# Mutating a minibinder against Endonuclease V

Our target is Endonuclease V from Caudoviricetes.

Target sequence: MTRINTVHPSDLTDQWLLAEWRELPRIVNELEKHPQRFNIKKIPKQFTLNTGHVTFFRDKLLFLAKRHRELKRELRRRNIKHDRRIKVELHYLQSHIKMFACNDWEPKQEDHSILIERLQERFDLRKKAYHLTEDGDKAIINCEHSFNQYLNNKLAKYF

Starting binder: QSEESREDTREILEEYLADLIRGAAAGKLSREEMIEALEQLLEQAKDFPRLARIVREILEALR

This is the structural model for those sequences.
């Protein structure tokens, strides 16, 4: 499942950062492979994490391209190995998609709240610990206390 | 927005402009489609004066 997070890449755990890096290009690649999936009239008005999530981003390609670059910079800052072959390339898209889909997007507070609640749920259902790398040091996020510290340090500013 | 995010935006919009020009030269965009796309691009380029000026000059040449 492809998920685009709303919070800045620097505020994601290592695992969520790398996952989004891998998944974000799927939205653009599917438009290249299946251009008939683009329909400007069927773009949802509201961000969701369920039905309509991927479709919501189909006309926000400027946002996606910028975010993919920011995700890469953050992976580099943390010295996290990642597949360098993965790219977001808009020039392969059909002209009518490029003409109408190159839009930015700014998440609202309610969008951040939706995302952060889901991140809590994923943490609660975790099978392995998460990590946050800062300045070469890994903070282990493996219990309620360490997750609450992570929330307070990185995510609370979005409320 | 961070300075990095602003620079990313400028680079992406410049690549997009170049791609529109190539599409028009290849006959993949009509004159009217090119004008509409450039007007949309101009809205995205408001914070980038040099890019906005280039887009306006192309629009004037097409109109």
């Amino acid at each position: 499942m492809t998920r685009i997070n709303t919070v800045h890449p620097s505020d994601l755990t290592d695992q969520w950062l790398l996952a989004e890096w891998r998944e974000l290009p799927r939205i653009v690649n599917e438009l290249e492979k299946h251009p008939q999936r683009f329909n400007i009239k069927k773009i949802p008005k509201q961000f969701t994490l369920n039905t309509g999530h991927v479709t919501f981003f189909r006309d926000k390609l400027l946002f996606l391209a910028k975010r993919h670059r920011e995700l890469k910079r953050e992976l580099r800052r943390r010295n996290i190995k990642h597949d360098r072959r993965i790219k977001v390339e808009l020039h392969y898209l059909q002209s009518h998609i490029k003409m109408f889909a190159c839009n930015d997007w700014e998440p609202k507070q309610e969008d951040h709240s939706i995302l952060i609640e889901r991140l809590q749920e994923r943490f609660d259902l975790r099978k392995k610990a998460y990590h946050l790398t800062e300045d070469g040091d890994k903070a282990i996020i493996n219990c309620e206390h360490s997750f609450n510290q992570y929330l307070n340090n990185k995510l609370a500013k979005y409320f | 927005q961070s300075e990095e995010s602003r620079e990313d935006t400028r680079e992406i919009l410049e690549e997009y402009l170049a791609d529109l020009i190539r599409g028009a030269a290849a006959g993949k965009l009509s004159r009217e489609e090119m004008i509409e796309a450039l007007e949309q691009l101009l809205e995205q380029a408001k914070d980038f004066p040099r890019l906005a000026r280039i887009v306006r000059e192309i629009l004037e040449a097409l109109r």

Every structure and every effect on binding here comes from computation, and none is measured.

## Glutamate 4 to tyrosine

We begin in the binder's first helix, changing glutamate 4 to tyrosine. Glu4 forms salt bridges with target Arg73 and Arg77, though it also sits near the like-charged Glu70.

The mutant is a poorer predicted binder, with no reliable placement on the target. A bulky, neutral ring probably suits this charged patch badly.

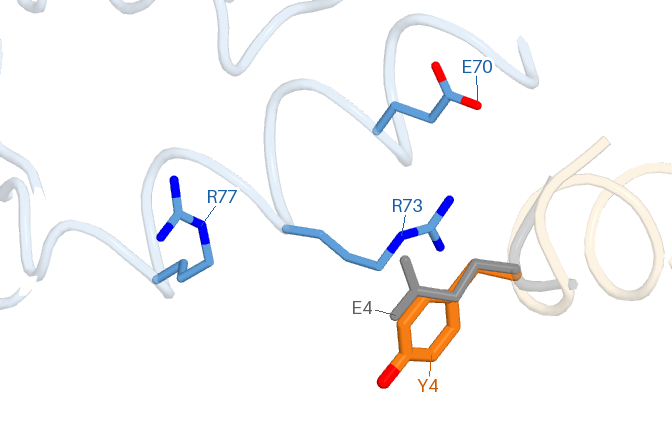
Glutamate 4 to tyrosine beside target Glu70, Arg73 and Arg77, with the old side chain gray, the new one orange and target residues blue. Only one of the repeated predictions is pictured each time, with dashes for its possible hydrogen bonds; the text goes by what most predictions agree on, which may be fewer bonds.

## Glutamate 36 to aspartate

In the second helix, we change glutamate 36, which just grazes target Phe100, to aspartate.

Predicted binding is essentially unchanged. Asp36 rests against target Met99, apparently trading one modest contact for another. We keep the starting design as the parent, the best so far and the base for the next mutant.

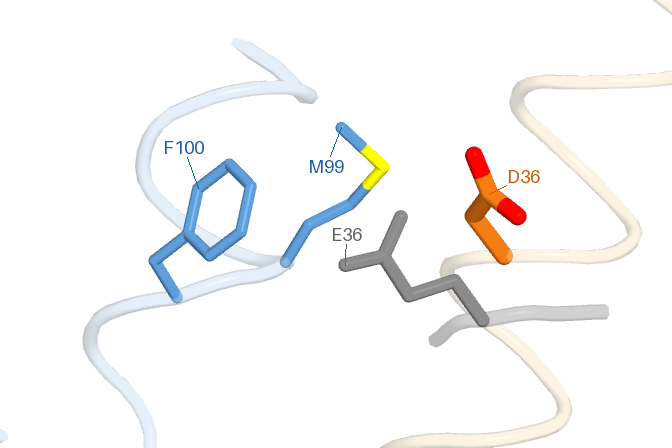
Glutamate 36 to aspartate, with target Met99 and Phe100.

## Threonine 9 to tyrosine

Now take threonine 9 to tyrosine. This first-helix residue lightly brushes target Leu62 and Lys66.

Predicted affinity decreases sharply, and the binder finds no dependable position. There may be room here for a small side chain but not for a ring.

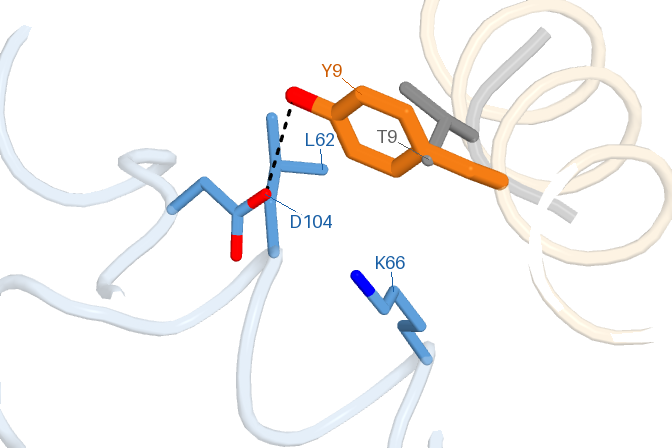
Threonine 9 to tyrosine, with target Leu62, Lys66 and Asp104.

## Serine 5 to aspartate, leucine 13 to arginine, tyrosine 16 to isoleucine, alanine 37 to tryptophan

Here four mutations come together. In the first helix, Ser5 grazes target Lys66, Leu13 lies against Leu62, and Tyr16 leans on Lys98 while hydrogen-bonding to the backbone of Lys98 and Met99. In the second, Ala37 meets target Met99.

The combination is expected to hurt, and its placement is uncertain. A charge beside Leu62 or a large ring beside Met99 could be responsible, but we cannot separate the causes.

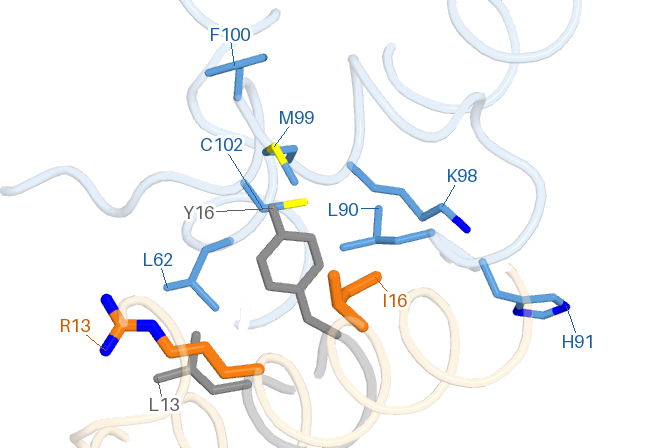
Tyrosine 16 to isoleucine and leucine 13 to arginine, with target Leu62, Lys98, Met99 and their neighbors.

## Tyrosine 16 to leucine

Next comes tyrosine 16 to leucine, alone. At stake are the ring's contact with target Lys98 and the hydroxyl's hydrogen bonds to the target backbone.

Predicted affinity increases, and this mutant becomes the parent. Leu16 nestles against target Lys98 and Cys102, while binder Leu29 loses its contact with target Ser95. A well-fitting hydrophobic side chain seems to be worth more here than the hydrogen bonds. Isoleucine came with other mutations, so we cannot rank it against leucine.

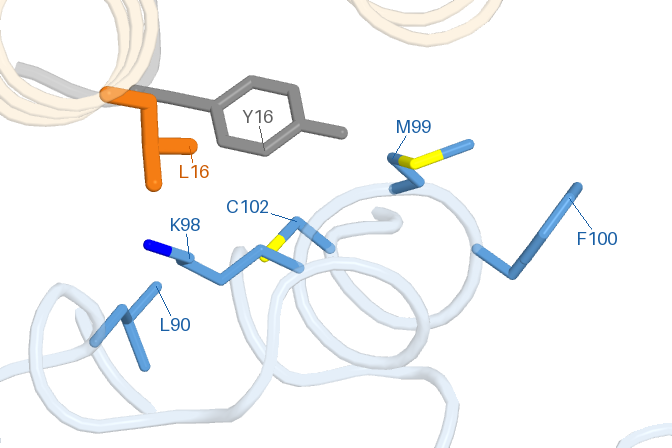
Tyrosine 16 to leucine, with target Leu90, Lys98, Met99, Phe100 and Cys102.

## Aspartate 8 to serine, glutamate 33 to aspartate, glutamine 44 to arginine

These mutations span two helices. In the first, Asp8 forms salt bridges with target Arg69 and Arg73. In the second, Glu33 skims target Met99, and Gln44 hydrogen-bonds to Asn103.

This is a much poorer predicted binder, with no trustworthy bound arrangement. Serine cannot replace Asp8's charge, and arginine may be too long at 44, though either explanation is a guess.

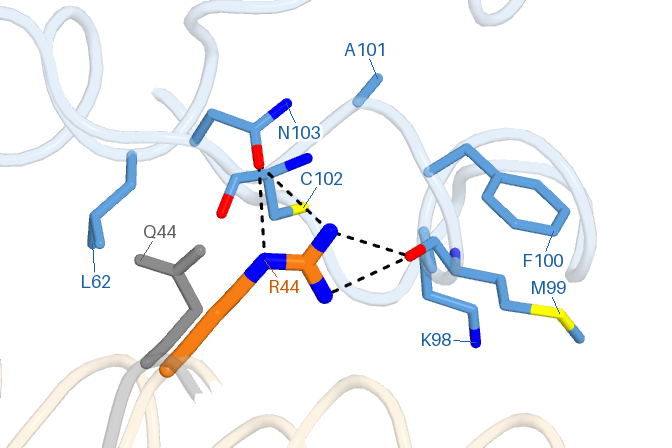
Glutamine 44 to arginine, with target Leu62 and the stretch from Lys98 to Asn103.

## Glutamate 15 to alanine

What happens when we change glutamate 15 to alanine? This first-helix residue forms a salt bridge with target Arg69.

The mutation is predicted to be harmless, with no real gain, so the parent stays. Ala15 makes no lasting target contact, while binder Leu16 picks up target Leu90. The bridge is probably dispensable because binder Asp8 and Glu11 also serve Arg69.

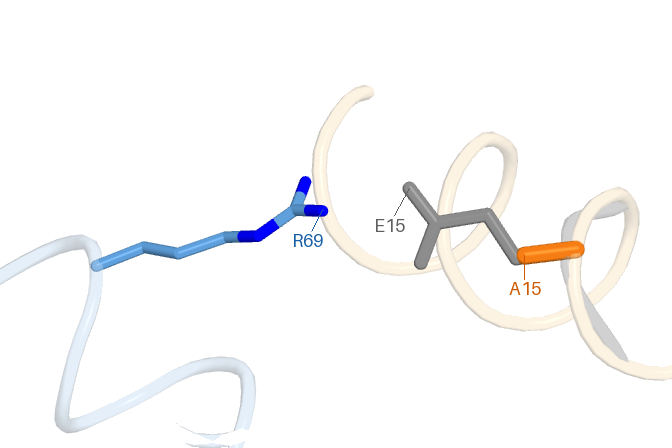
Glutamate 15 to alanine, with target Arg69.

## Leucine 20 to valine, glutamate 33 to isoleucine, glutamine 40 to asparagine, leucine 41 to tyrosine

Of the residues changed here, Leu20 in the first helix and Leu41 in the second make no persistent target contact. Glu33 skims target Met99, and Gln40 rests against it.

Predicted binding is improved, and we carry all four mutations forward. Ile33 now presses against target Met99, Val20 grazes it, and Tyr41 stays clear of the target. Asn40 hydrogen-bonds to target Asn103 and the Met99 backbone. Binder Gln44 gains closer contact with Asn103 and a hydrogen bond to the target's Asp104 backbone, while binder Ser5 loses one to target Lys66.

Plausibly, the group works by covering a greasy side chain and giving the nearby backbone polar partners, but no single mutation can take the credit.

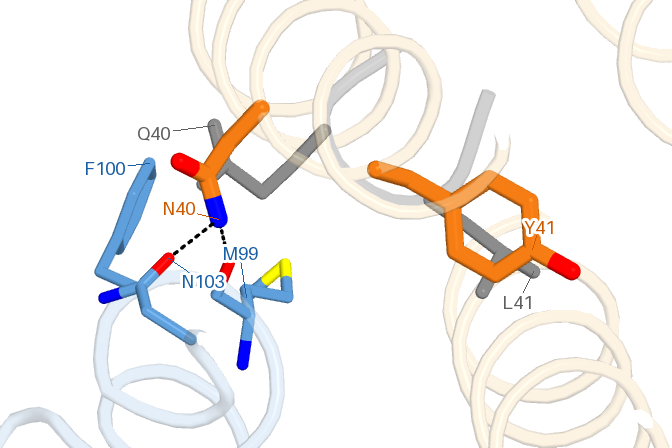
Glutamine 40 to asparagine and leucine 41 to tyrosine, with target Met99, Phe100 and Asn103.

## Glutamine 1 to glutamate, glutamate 4 to tyrosine, glutamate 11 to asparagine, aspartate 19 to phenylalanine

At the binder's tip, Gln1 brushes target Lys66 and Glu106. Along the first helix, Glu4, Glu11 and Asp19 form salt bridges with target Arg73, Arg69 and Lys98, respectively.

Predicted binding is greatly reduced, and the docking becomes unreliable. Tyr4 was already unfavorable alone, and neutralizing more of the acids facing this basic surface probably adds to the damage.

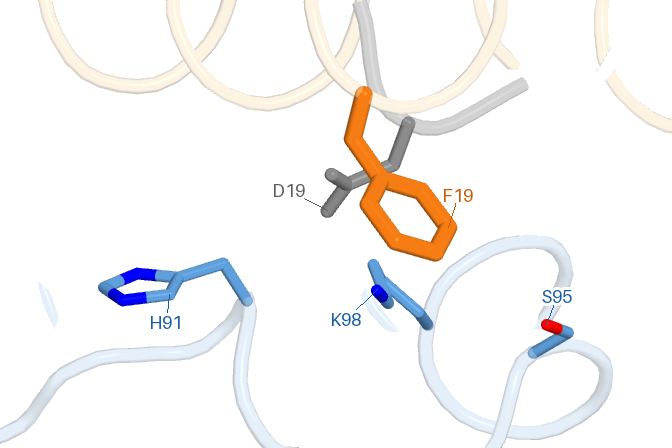
Aspartate 19 to phenylalanine, with target His91, Ser95 and Lys98.

## Leucine 13 to valine, aspartate 19 to glutamate, glutamate 36 to glutamine, asparagine 40 to methionine

In the parent, Leu13 grazes target Leu62, Asp19 pairs with Lys98, and Glu36 lies against Phe100. Asn40 hydrogen-bonds to target Asn103 and the Met99 backbone.

Together these mutations are predicted to be harmful. Val13 loses touch with the target, Glu19 keeps the salt bridge and meets His91, and Gln36 and Met40 settle against Met99. The hydrogen bonds at 40 disappear, as do those from binder Gln44 to target Asn103 and Asp104. Losing that network is a likely cause, despite a new bond from binder Thr9 to target Lys66.

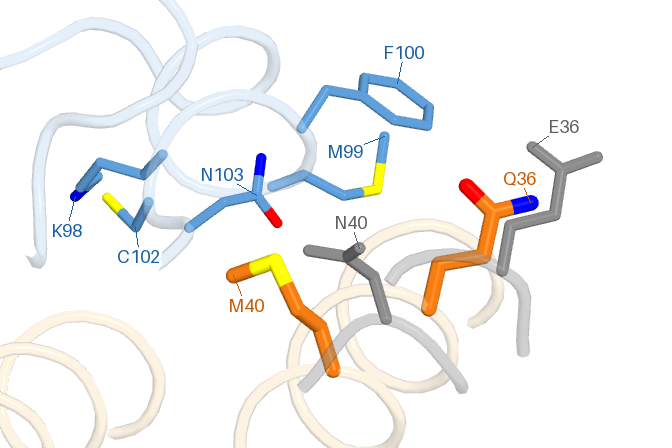
Asparagine 40 to methionine and glutamate 36 to glutamine, with target Met99, Phe100, Asn103 and their neighbors.

## Glutamine 1 to phenylalanine, isoleucine 12 to valine, isoleucine 33 to threonine, glutamine 44 to tyrosine

Gln1 hardly reaches the target, whereas Ile12, in the first helix, sits among target Leu62, Ala65, Lys66 and Arg69. Ile33 covers target Met99, and Gln44 hydrogen-bonds to Asn103 and the Asp104 backbone.

We see predicted affinity decrease steeply, leaving no credible pose to inspect. Trimming the isoleucines may loosen the hydrophobic fit, and tyrosine may disturb the polar bonds at 44.

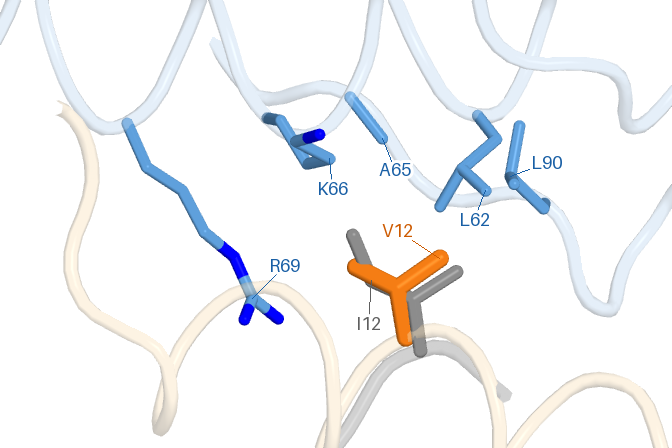
Isoleucine 12 to valine, with target Leu62, Ala65, Lys66, Arg69 and Leu90.

## Glutamine 44 to asparagine

Changing glutamine 44 to asparagine keeps the amide and shortens the chain by one carbon. Gln44 lies against target Asn103, hydrogen-bonding to it and to the Asp104 backbone.

This is a better predicted binder, and our new parent. Asn44 preserves those bonds and also meets target Leu62, while binder Ala37 gains contact with target Phe100. The shorter chain may let the second helix sit more snugly.

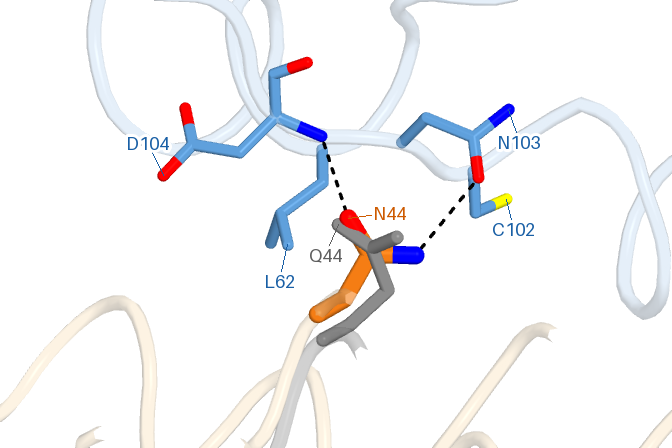
Glutamine 44 to asparagine, with target Leu62, Cys102, Asn103 and Asp104.

## Glutamine 1 to isoleucine, glutamate 4 to lysine, arginine 22 to methionine, asparagine 44 to tyrosine

Gln1 now has no steady partner, and Arg22, in the first helix, just reaches target His91. Glu4 pairs with target Arg73, and Asn44 engages Leu62, Asn103 and Asp104.

The set is expected to hurt badly. Ile1 and Met22 make no lasting target contact. Lys4 still lies against target Arg73, but as a like charge. Tyr44 keeps the backbone bond and loses the one to target Asn103, and binder Thr9 slips off target Leu62. Repulsion and a poorer fit could both contribute.

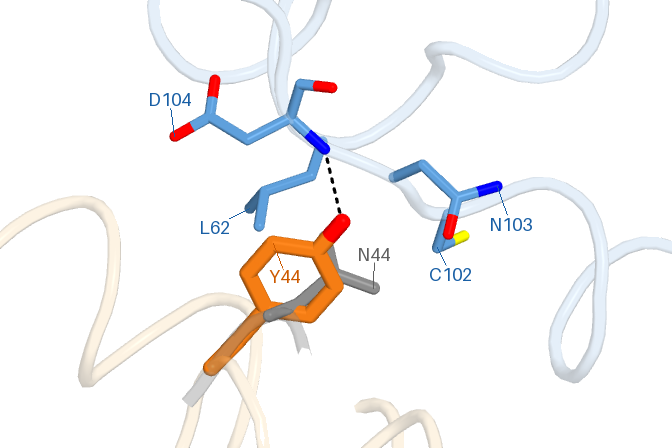
Asparagine 44 to tyrosine, with target Leu62, Cys102, Asn103 and Asp104.

## Leucine 29 to isoleucine, glutamate 36 to methionine, asparagine 44 to glutamine, isoleucine 58 to valine

Leu29, in the loop after the first helix, rests on target Met99, and Glu36 on Phe100. Asn44 holds its site by target Leu62 and Asn103, while Ile58, in the third helix, has no regular target contact.

Predicted binding is strongly reduced. Ile29 and Met36 keep the same partners, and Val58 stays off the target. Gln44 retains the hydrogen bonds but fits less closely. Binder Thr9 trades target Leu62 for Lys66, Leu16 gains Leu90, and Ala37 loses Phe100. These shifts do not readily explain so large a drop.

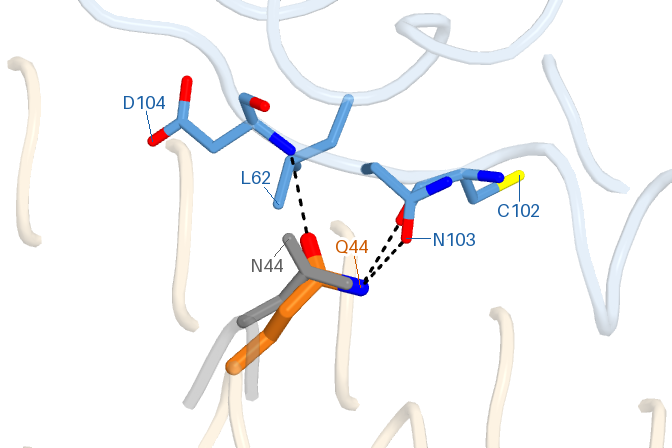
Asparagine 44 to glutamine, with target Leu62, Cys102, Asn103 and Asp104.

## Alanine 25 to arginine, leucine 29 to isoleucine, methionine 34 to tyrosine

Here only Leu29 has a steady target partner, Met99. Ala25 lies late in the first helix, and Met34 in the second.

The trio is predicted to be helpful and becomes the parent. Ile29 stays on target Met99, Arg25 and Tyr34 make no lasting target contact, and binder Ile33 gains target Phe100. The contacts explain little, so the benefit may come indirectly, through how the helices sit together.

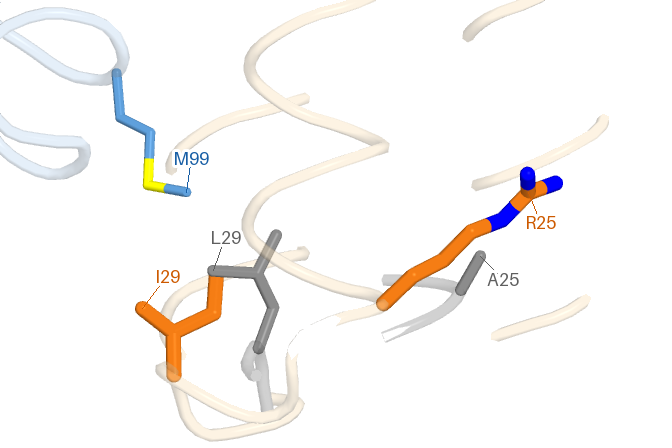
Leucine 29 to isoleucine and alanine 25 to arginine, with target Met99.

## Glutamate 4 to glutamine, alanine 37 to glycine, asparagine 44 to glutamine

In the parent, Glu4 pairs with target Arg73 near Glu70, and Ala37 fits against Met99 and Phe100. Asn44 touches target Leu62 and bonds to Asn103 and the Asp104 backbone.

Predicted affinity is about the same, and we keep the parent. Gln4 still lies against target Arg73, Gly37 only skims its partners, and Gln44 keeps the hydrogen bonds without reaching Leu62. Binder Ile29 gains target Ser95. Both Gln4 and binder Asp8 escape repulsion from target Glu70, which may offset the losses.

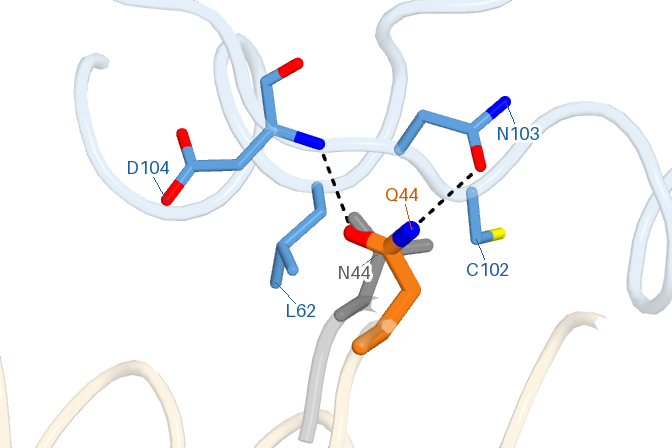
Asparagine 44 to glutamine in this combination, with target Leu62, Cys102, Asn103 and Asp104.

## What the predictions favor

The best design carries Leu16, Val20, Arg25, Ile29, Ile33, Tyr34, Asn40, Tyr41 and Asn44. It is a far better predicted binder than the start, with a confidently modelled interface.

Final binder: QSEESREDTREILEELLADVIRGARAGKISREIYIEALENYLENAKDFPRLARIVREILEALR

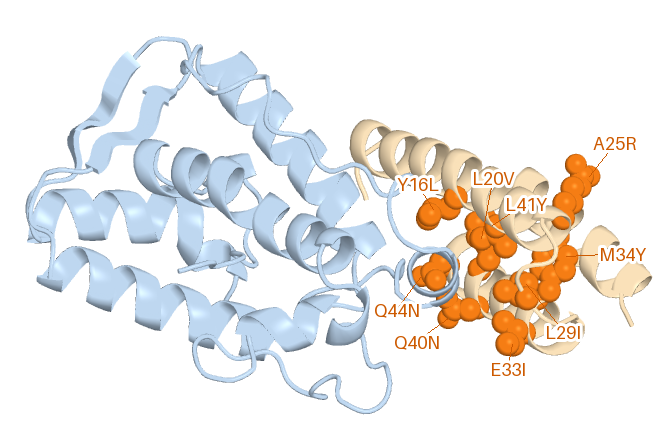
The whole final complex, with the target pale blue, the binder pale orange and the side chains that differ from the start as orange spheres.

The predictions favor acids along the binder's first helix: Asp8 and Glu11 facing the target's arginines, and Asp19 facing Lys98. Glu15 is dispensable, and position 4 tolerates glutamine in at least one combination.

They also favor moderately sized hydrophobic side chains. Binder Ile12 and Leu13 meet target Leu62, and Leu16 fits among target Leu90, Lys98 and Cys102. Binder Val20, Ile29, Ile33 and the small Ala37 surround target Met99 and Phe100.

For the target's loop at Asn103 and Asp104 and the backbone just before it, the preference is for short amides at binder positions 40 and 44. Leucine at 16 and asparagine at 44 have the clearest support, since each improves predicted binding alone.

Avoid tyrosine at binder positions 4 and 9. On weaker evidence from combined mutations, also avoid stripping the first helix of acids, shrinking its hydrophobic contacts, or replacing the amides at 40 and 44 with larger side chains of a different chemistry.